# Designing a nanobody against the toxin RelE

The target, addiction module toxin RelE from Fusobacterium (possibly one domain of it): MQEKTKIEIQYSTQVDKFFSKHPEIKKMFIENLKSLYASKEENRKKIDIKILKGISPKQYRMRIGDCRVIFNITRKKTKVYSIFVKKAGFRGDVYK

The starting nanobody: EVQLVESGGGLVQAGGSLRLSCVASGIDASDLNMAWYRQPPGNERDWVATIVLGLIFYADSVKGRFTVSRDNAKNTLYLQMNSLEPEDTATYYCWDEDDKIWGQGTLVTVSS

The site combines a hydrophobic patch on the target (L36, I49, I51, Y60, I73) with a more polar region (K58, R75, K79, Y81). The nanobody's CDR2 loop covers the patch, while CDR1 and CDR3 meet around the target's R75. Residues are numbered sequentially along each chain, without an antibody numbering scheme.

All structures and binding outcomes here are computed predictions, with no experimental measurement behind them. Each candidate makes one change to the best design so far and is compared with it.

## Candidate 1: L32I

In CDR1, L32 only grazes the target's Y81. What does its isomer isoleucine do?

Result: The change is predicted to improve binding and is kept. The pose shifts, and the I32 backbone hydrogen-bonds to Y81. The binder's D31 gains a salt bridge to the target's R75, and its N33 a hydrogen bond to the target's I73 backbone, though a few other contacts go. Branching near the backbone may settle the loop.

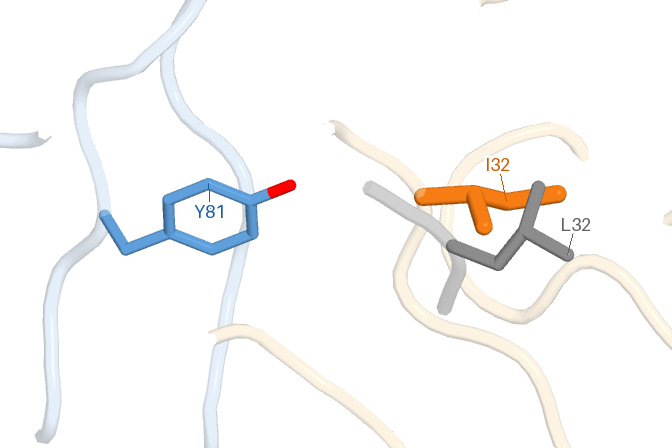
L32I beside the target's Y81, with the old side chain gray, the new one orange and target residues blue. In every panel, a dashed line is a polar contact in that particular model; only those that persist from model to model count as bonds in the text.

## Candidate 2: F57L

F57 in CDR2 rests on the target's L36, I49, Y60 and I73. How does a smaller hydrophobic residue fare?

Result: Leucine is superior by the score and is carried forward. It packs against the target's I49, K50, I51 and Y60. The binder's L55 now reaches I49 and Y60 too, and its G54 forms a backbone hydrogen bond with the target's L36. Removing the ring probably lets CDR2 sit closer.

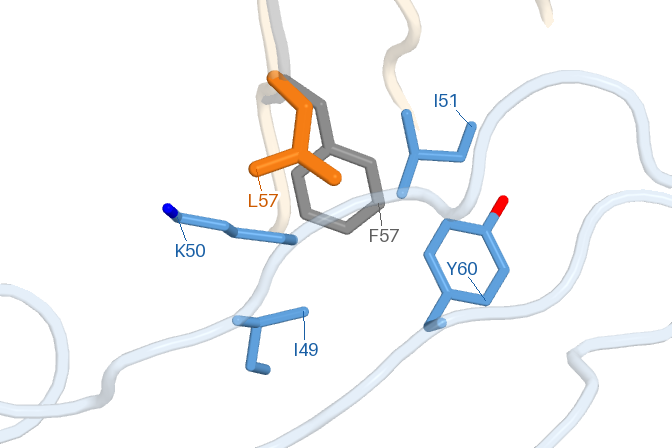
F57L with the target's I49, K50, I51 and Y60, the old binder overlaid on the new pose.

## Candidate 3: I27W

I27 in CDR1 lies against the target's R75. What happens with tryptophan?

Result: This is predicted to impair binding greatly, so I27 stays. W27 makes no lasting contact with the target. Aromatic rings can stack on arginine, but this one may be too bulky to take isoleucine's place.

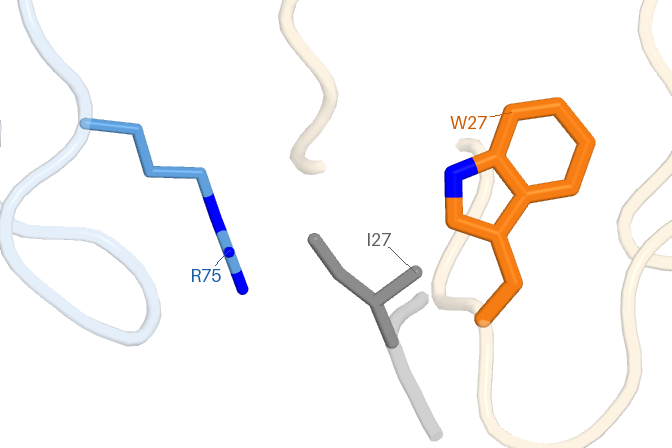
I27W shown with the target's R75.

## Candidate 4: L53F

L53 in CDR2 touches the target's I7 and Y81. How does phenylalanine compare?

Result: The candidate is far inferior by the score and is dropped. F53 adds contacts with the target's L36, Y37 and I73, but the binder loses the G54 backbone bond and the packing of I27 and D31 on the target's R75. The ring seems to win its contacts by displacing other parts of the interface.

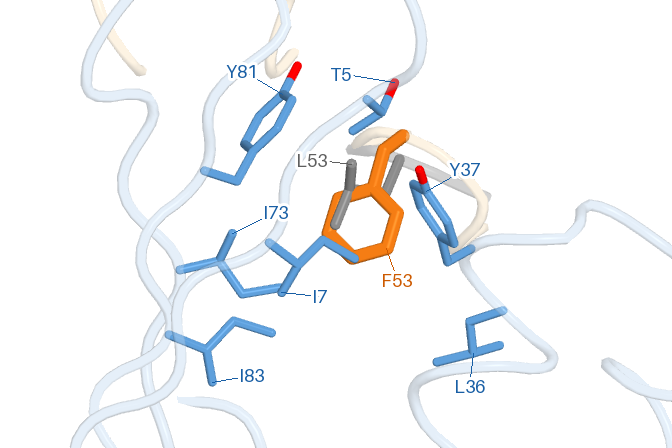
L53F among target residues including I7, L36, Y37, I73 and Y81.

## Candidate 5: L55Q

L55 in CDR2 sits on the target's L36, I49 and Y60. What does polar glutamine do here?

Result: It is predicted to impair binding severely and is rejected. The complex has no reliable pose, so contacts cannot be read. An amide probably suits this oily surface poorly.

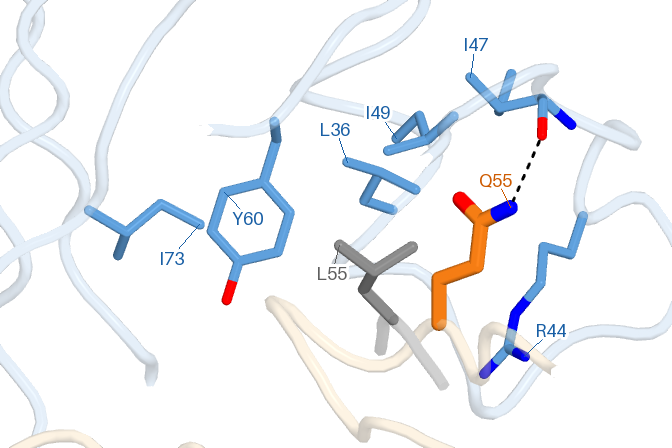
L55Q with nearby target residues, including L36, I49, Y60 and I73.

## Candidate 6: L53Y

The binder's L53 packs against the target's I7 and Y81. What about tyrosine, a ring with a hydroxyl?

Result: By the score it is far inferior, and leucine remains. The binder cannot be placed with confidence. Together with phenylalanine, this suggests that an aromatic ring is too large here.

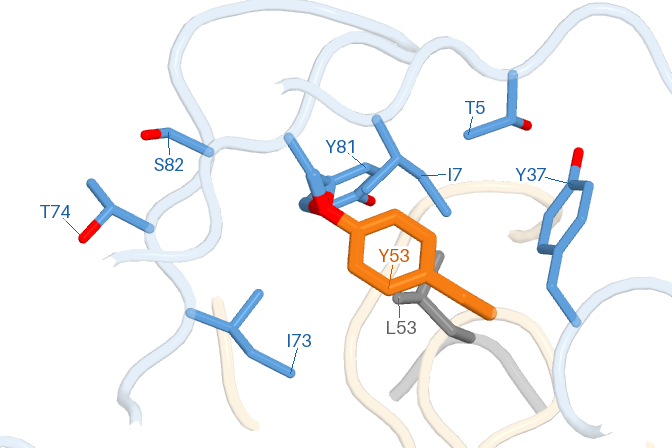
L53Y near target residues including I7, Y37, I73 and Y81.

## Candidate 7: E97S

E97 in CDR3 lies along the target's K58. What follows from a short, neutral serine?

Result: The change is predicted to impair binding strongly and is discarded. S97 hardly reaches K58, and the binder's D31 loses its salt bridge to the target's R75. Glutamate likely offers both the length and the charge to meet the lysine.

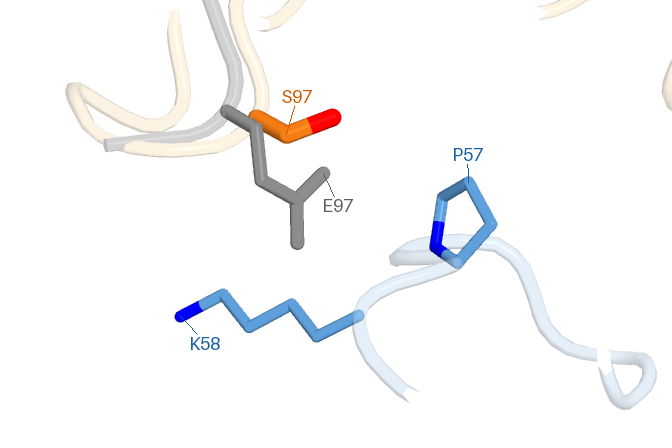
E97S beside the target's P57 and K58.

## Candidate 8: D31N

D31 in CDR1 forms a salt bridge with the target's R75 and hydrogen bonds with R75, Y81 and the K79 backbone. How does its neutral counterpart, asparagine, perform?

Result: It is far inferior by the score, so aspartate stays. N31 holds no steady target contact, and the binder's N33 and G54 lose their hydrogen bonds. With the shape nearly unchanged, the carboxylate appears to be what holds this network together.

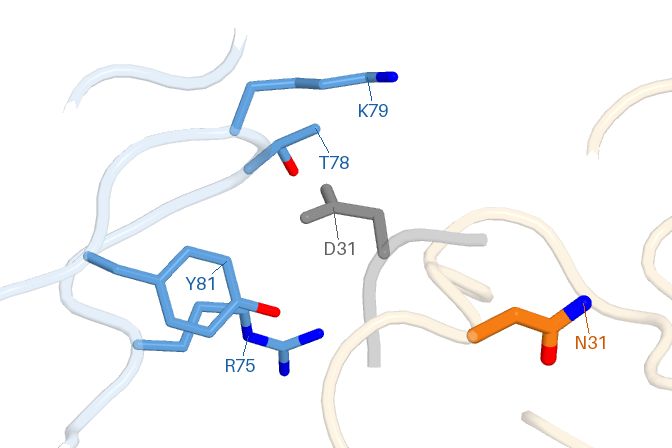
D31N with the target's R75, T78, K79 and Y81.

## Candidate 9: L55Y

The binder's L55 contacts the target's L36, I49 and Y60. What does a larger, aromatic residue bring?

Result: Tyrosine is predicted to impair binding greatly and is not kept. As with glutamine, no dependable pose emerges. Its bulk, its hydroxyl or both may conflict with the hydrophobic patch.

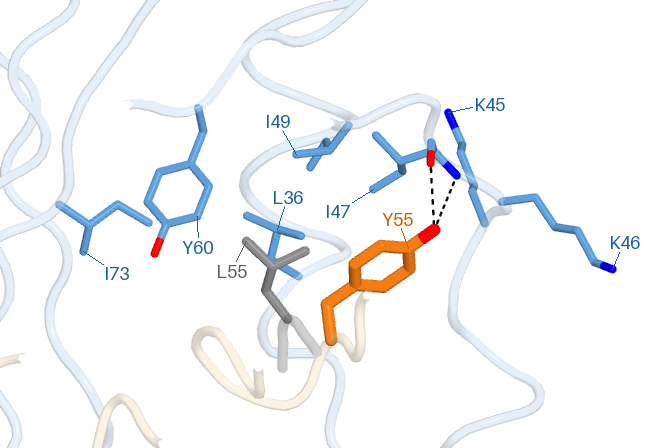
L55Y among target residues including L36, I47, I49, Y60 and I73.

## Candidate 10: L57Q

L57 in CDR2 covers the target's I49, K50, I51 and Y60. How does glutamine fare in its place?

Result: The candidate is far inferior by the score, and L57 is retained. The pose is too uncertain to interpret. Since phenylalanine and leucine both pack here, the position probably needs a nonpolar side chain.

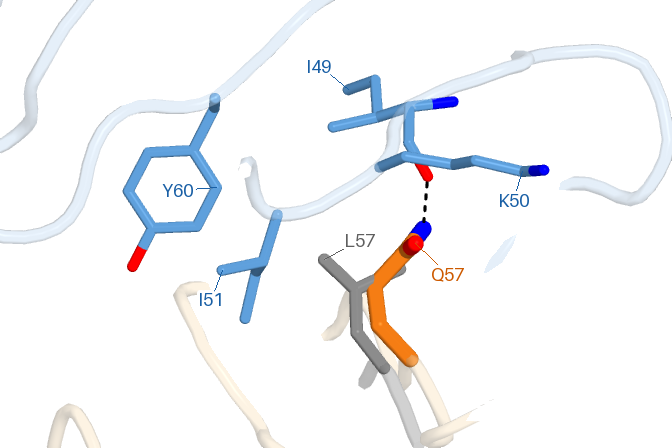
L57Q with the target's I49, K50, I51 and Y60.

## Candidate 11: L55A

The binder's L55 spans the target's L36, I49 and Y60. What happens when it is trimmed to alanine?

Result: This is predicted to impair binding sharply and is set aside. A55 reaches only L36, and the binder's D31 loses its salt bridge to the target's R75. All three substitutions suggest that the position needs leucine's size as well as its hydrophobicity.

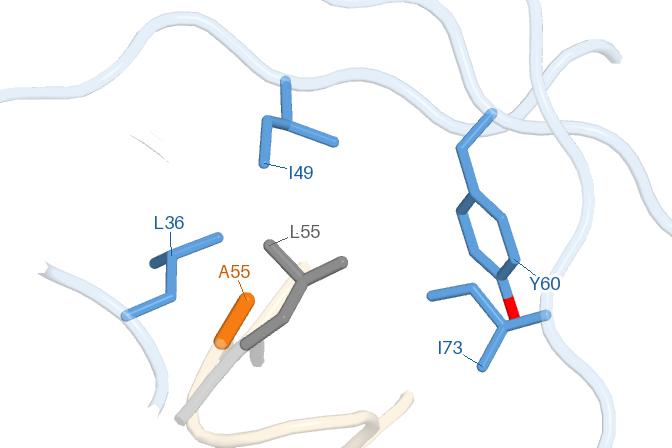
L55A with the target's L36, I49, Y60 and I73.

## Candidate 12: D31E

The binder's D31 links the target's R75, K79 and Y81. What does the same charge do on a longer side chain?

Result: Glutamate is far inferior by the score and is rejected. E31 still contacts K79 and, through its backbone, Y81, but no longer R75. Charge alone seems insufficient, as the extra carbon probably misplaces the carboxylate.

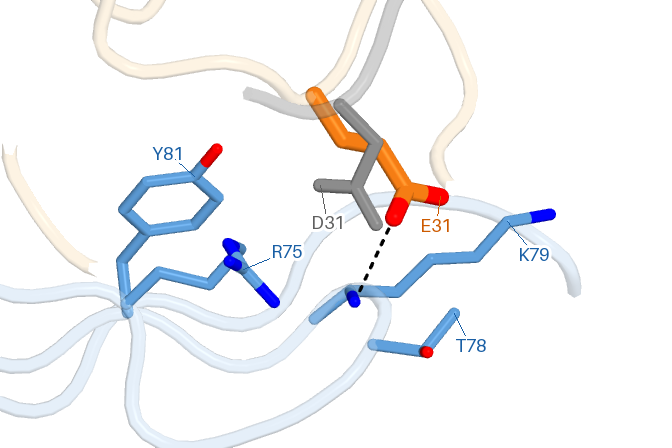
D31E beside the target's R75, T78, K79 and Y81.

## Candidate 13: G54R

G54 in CDR2 shares a backbone hydrogen bond with the target's L36. What does adding an arginine side chain do?

Result: The change is predicted to improve binding, giving a new best design so far. R54 keeps that bond, packs on L36 and hydrogen-bonds to the target's A38 backbone. The benefit likely comes from adding these contacts while disturbing no others.

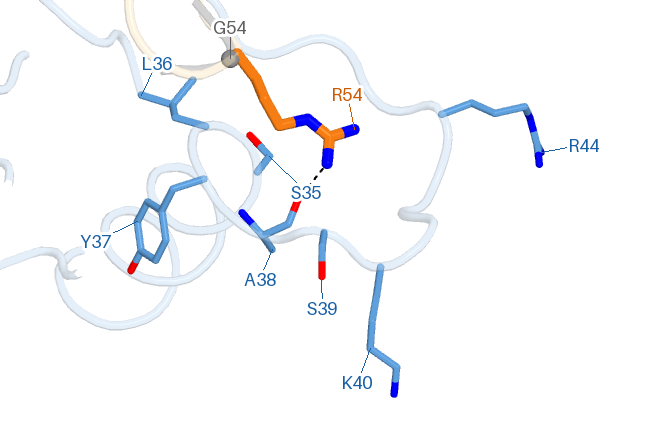
G54R near target residues including S35, L36, Y37 and A38.

## Candidate 14: D98A

D98 in CDR3 packs on the target's T74 and R75 and hydrogen-bonds to the R75 backbone. How does alanine compare?

Result: It is far inferior by the score, so D98 stays. A98 keeps only the packing on R75, while the binder's I27, D31 and N33 each lose a contact. The missing hydrogen bond may help hold CDR1 in place as well.

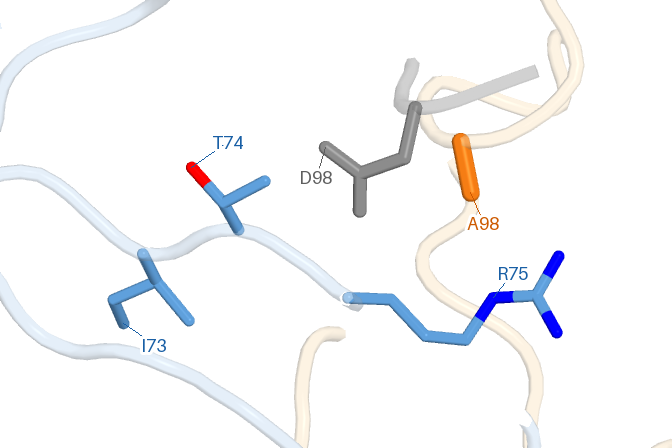
D98A with the target's I73, T74 and R75.

## Candidate 15: T50Y

T50 in CDR2 only brushes the target's I51, K58 and Y60. What is the effect of tyrosine?

Result: It is predicted to impair binding greatly and is dropped. Y50 packs on I51 and Y60, but in CDR1, I27 and D31 stop packing on the target's R75 and N33 loses its hydrogen bond. The ring may act as a wedge.

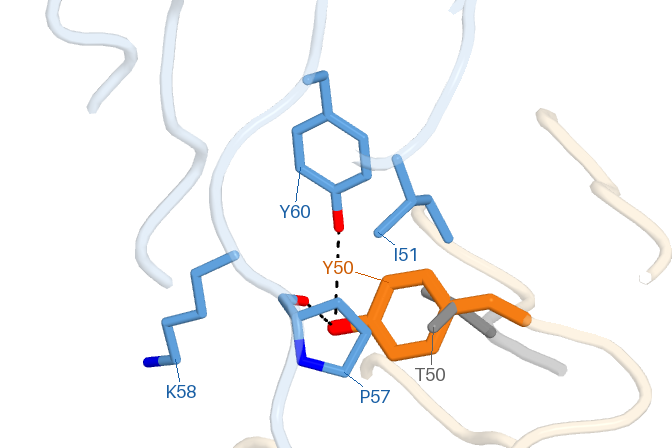
T50Y with the target's I51, P57, K58 and Y60.

## Candidate 16: D31H

The binder's D31 pairs with the target's R75 and also bonds to K79 and Y81. How does histidine do?

Result: The candidate is inferior by the score and is not kept. H31 packs on K79 and makes a backbone hydrogen bond to Y81. Like asparagine and glutamate, it loses R75, the likely cost in each case. The contacts do not explain why this setback is smaller.

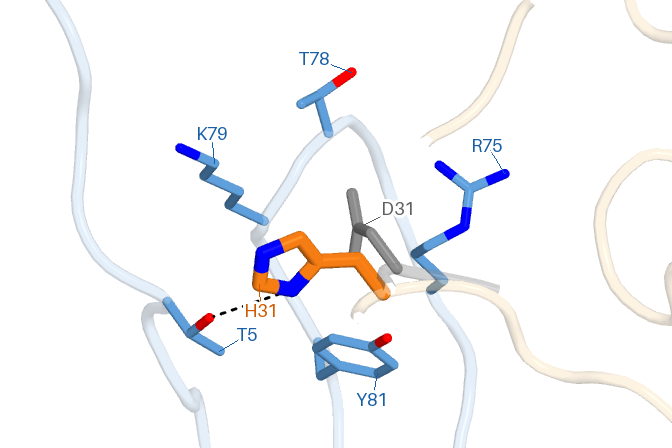
D31H with the target's T5, R75, T78, K79 and Y81.

## Candidate 17: D98S

The binder's D98 rests on the target's T74 and R75, bonding to the R75 backbone. What does serine, which can also hydrogen-bond, do here?

Result: Serine is predicted to impair binding strongly, and aspartate remains. S98 scarcely meets R75. The binder's D99 gains a salt bridge to that arginine, as it does with D98A, without making up the loss. Both substitutes probably lack aspartate's reach and charge.

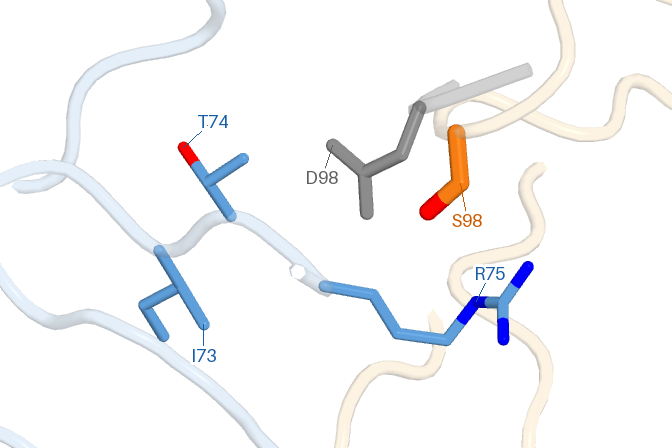
D98S beside the target's I73, T74 and R75.

## The final design

The best design overall carries L32I, F57L and G54R. It has a confidently modelled interface and is far superior to the start by the score.

Its sequence: EVQLVESGGGLVQAGGSLRLSCVASGIDASDINMAWYRQPPGNERDWVATIVLRLILYADSVKGRFTVSRDNAKNTLYLQMNSLEPEDTATYYCWDEDDKIWGQGTLVTVSS

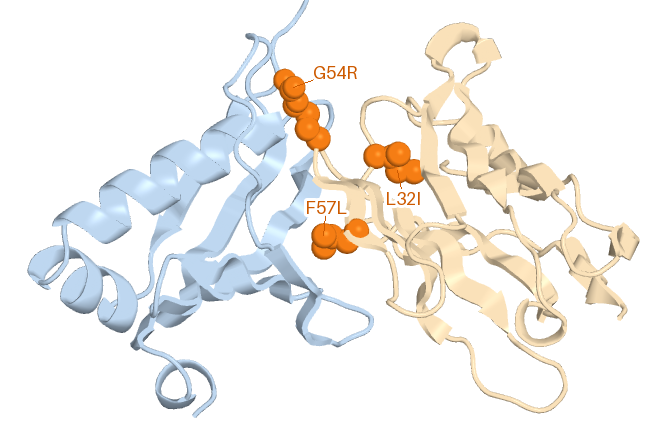
The final complex, with the target pale blue, the binder pale orange and the changed side chains as orange spheres.

## What this target wants from a binder

On the target's hydrophobic surface, the predictions favor medium-sized aliphatic side chains: leucine at binder positions 53, 55 and 57. Between them, arginine at 54 adds contacts with the target's L36 and A38.

On the polar side, they favor precisely placed acids. The binder's D31 ties together the target's R75, K79 and Y81, its D98 holds the R75 backbone, and its E97 forms a salt bridge with the target's K58. In CDR1, isoleucine is preferred at 27 and 32.

The predictions argue against aromatic rings at binder positions 27, 50, 53, 55 and 57, glutamine at 55 or 57, alanine at 55, and replacing any of the three acids, even with a close relative. Extra contacts at one position tend to be a poor trade when they loosen CDR1's hold on the target's R75.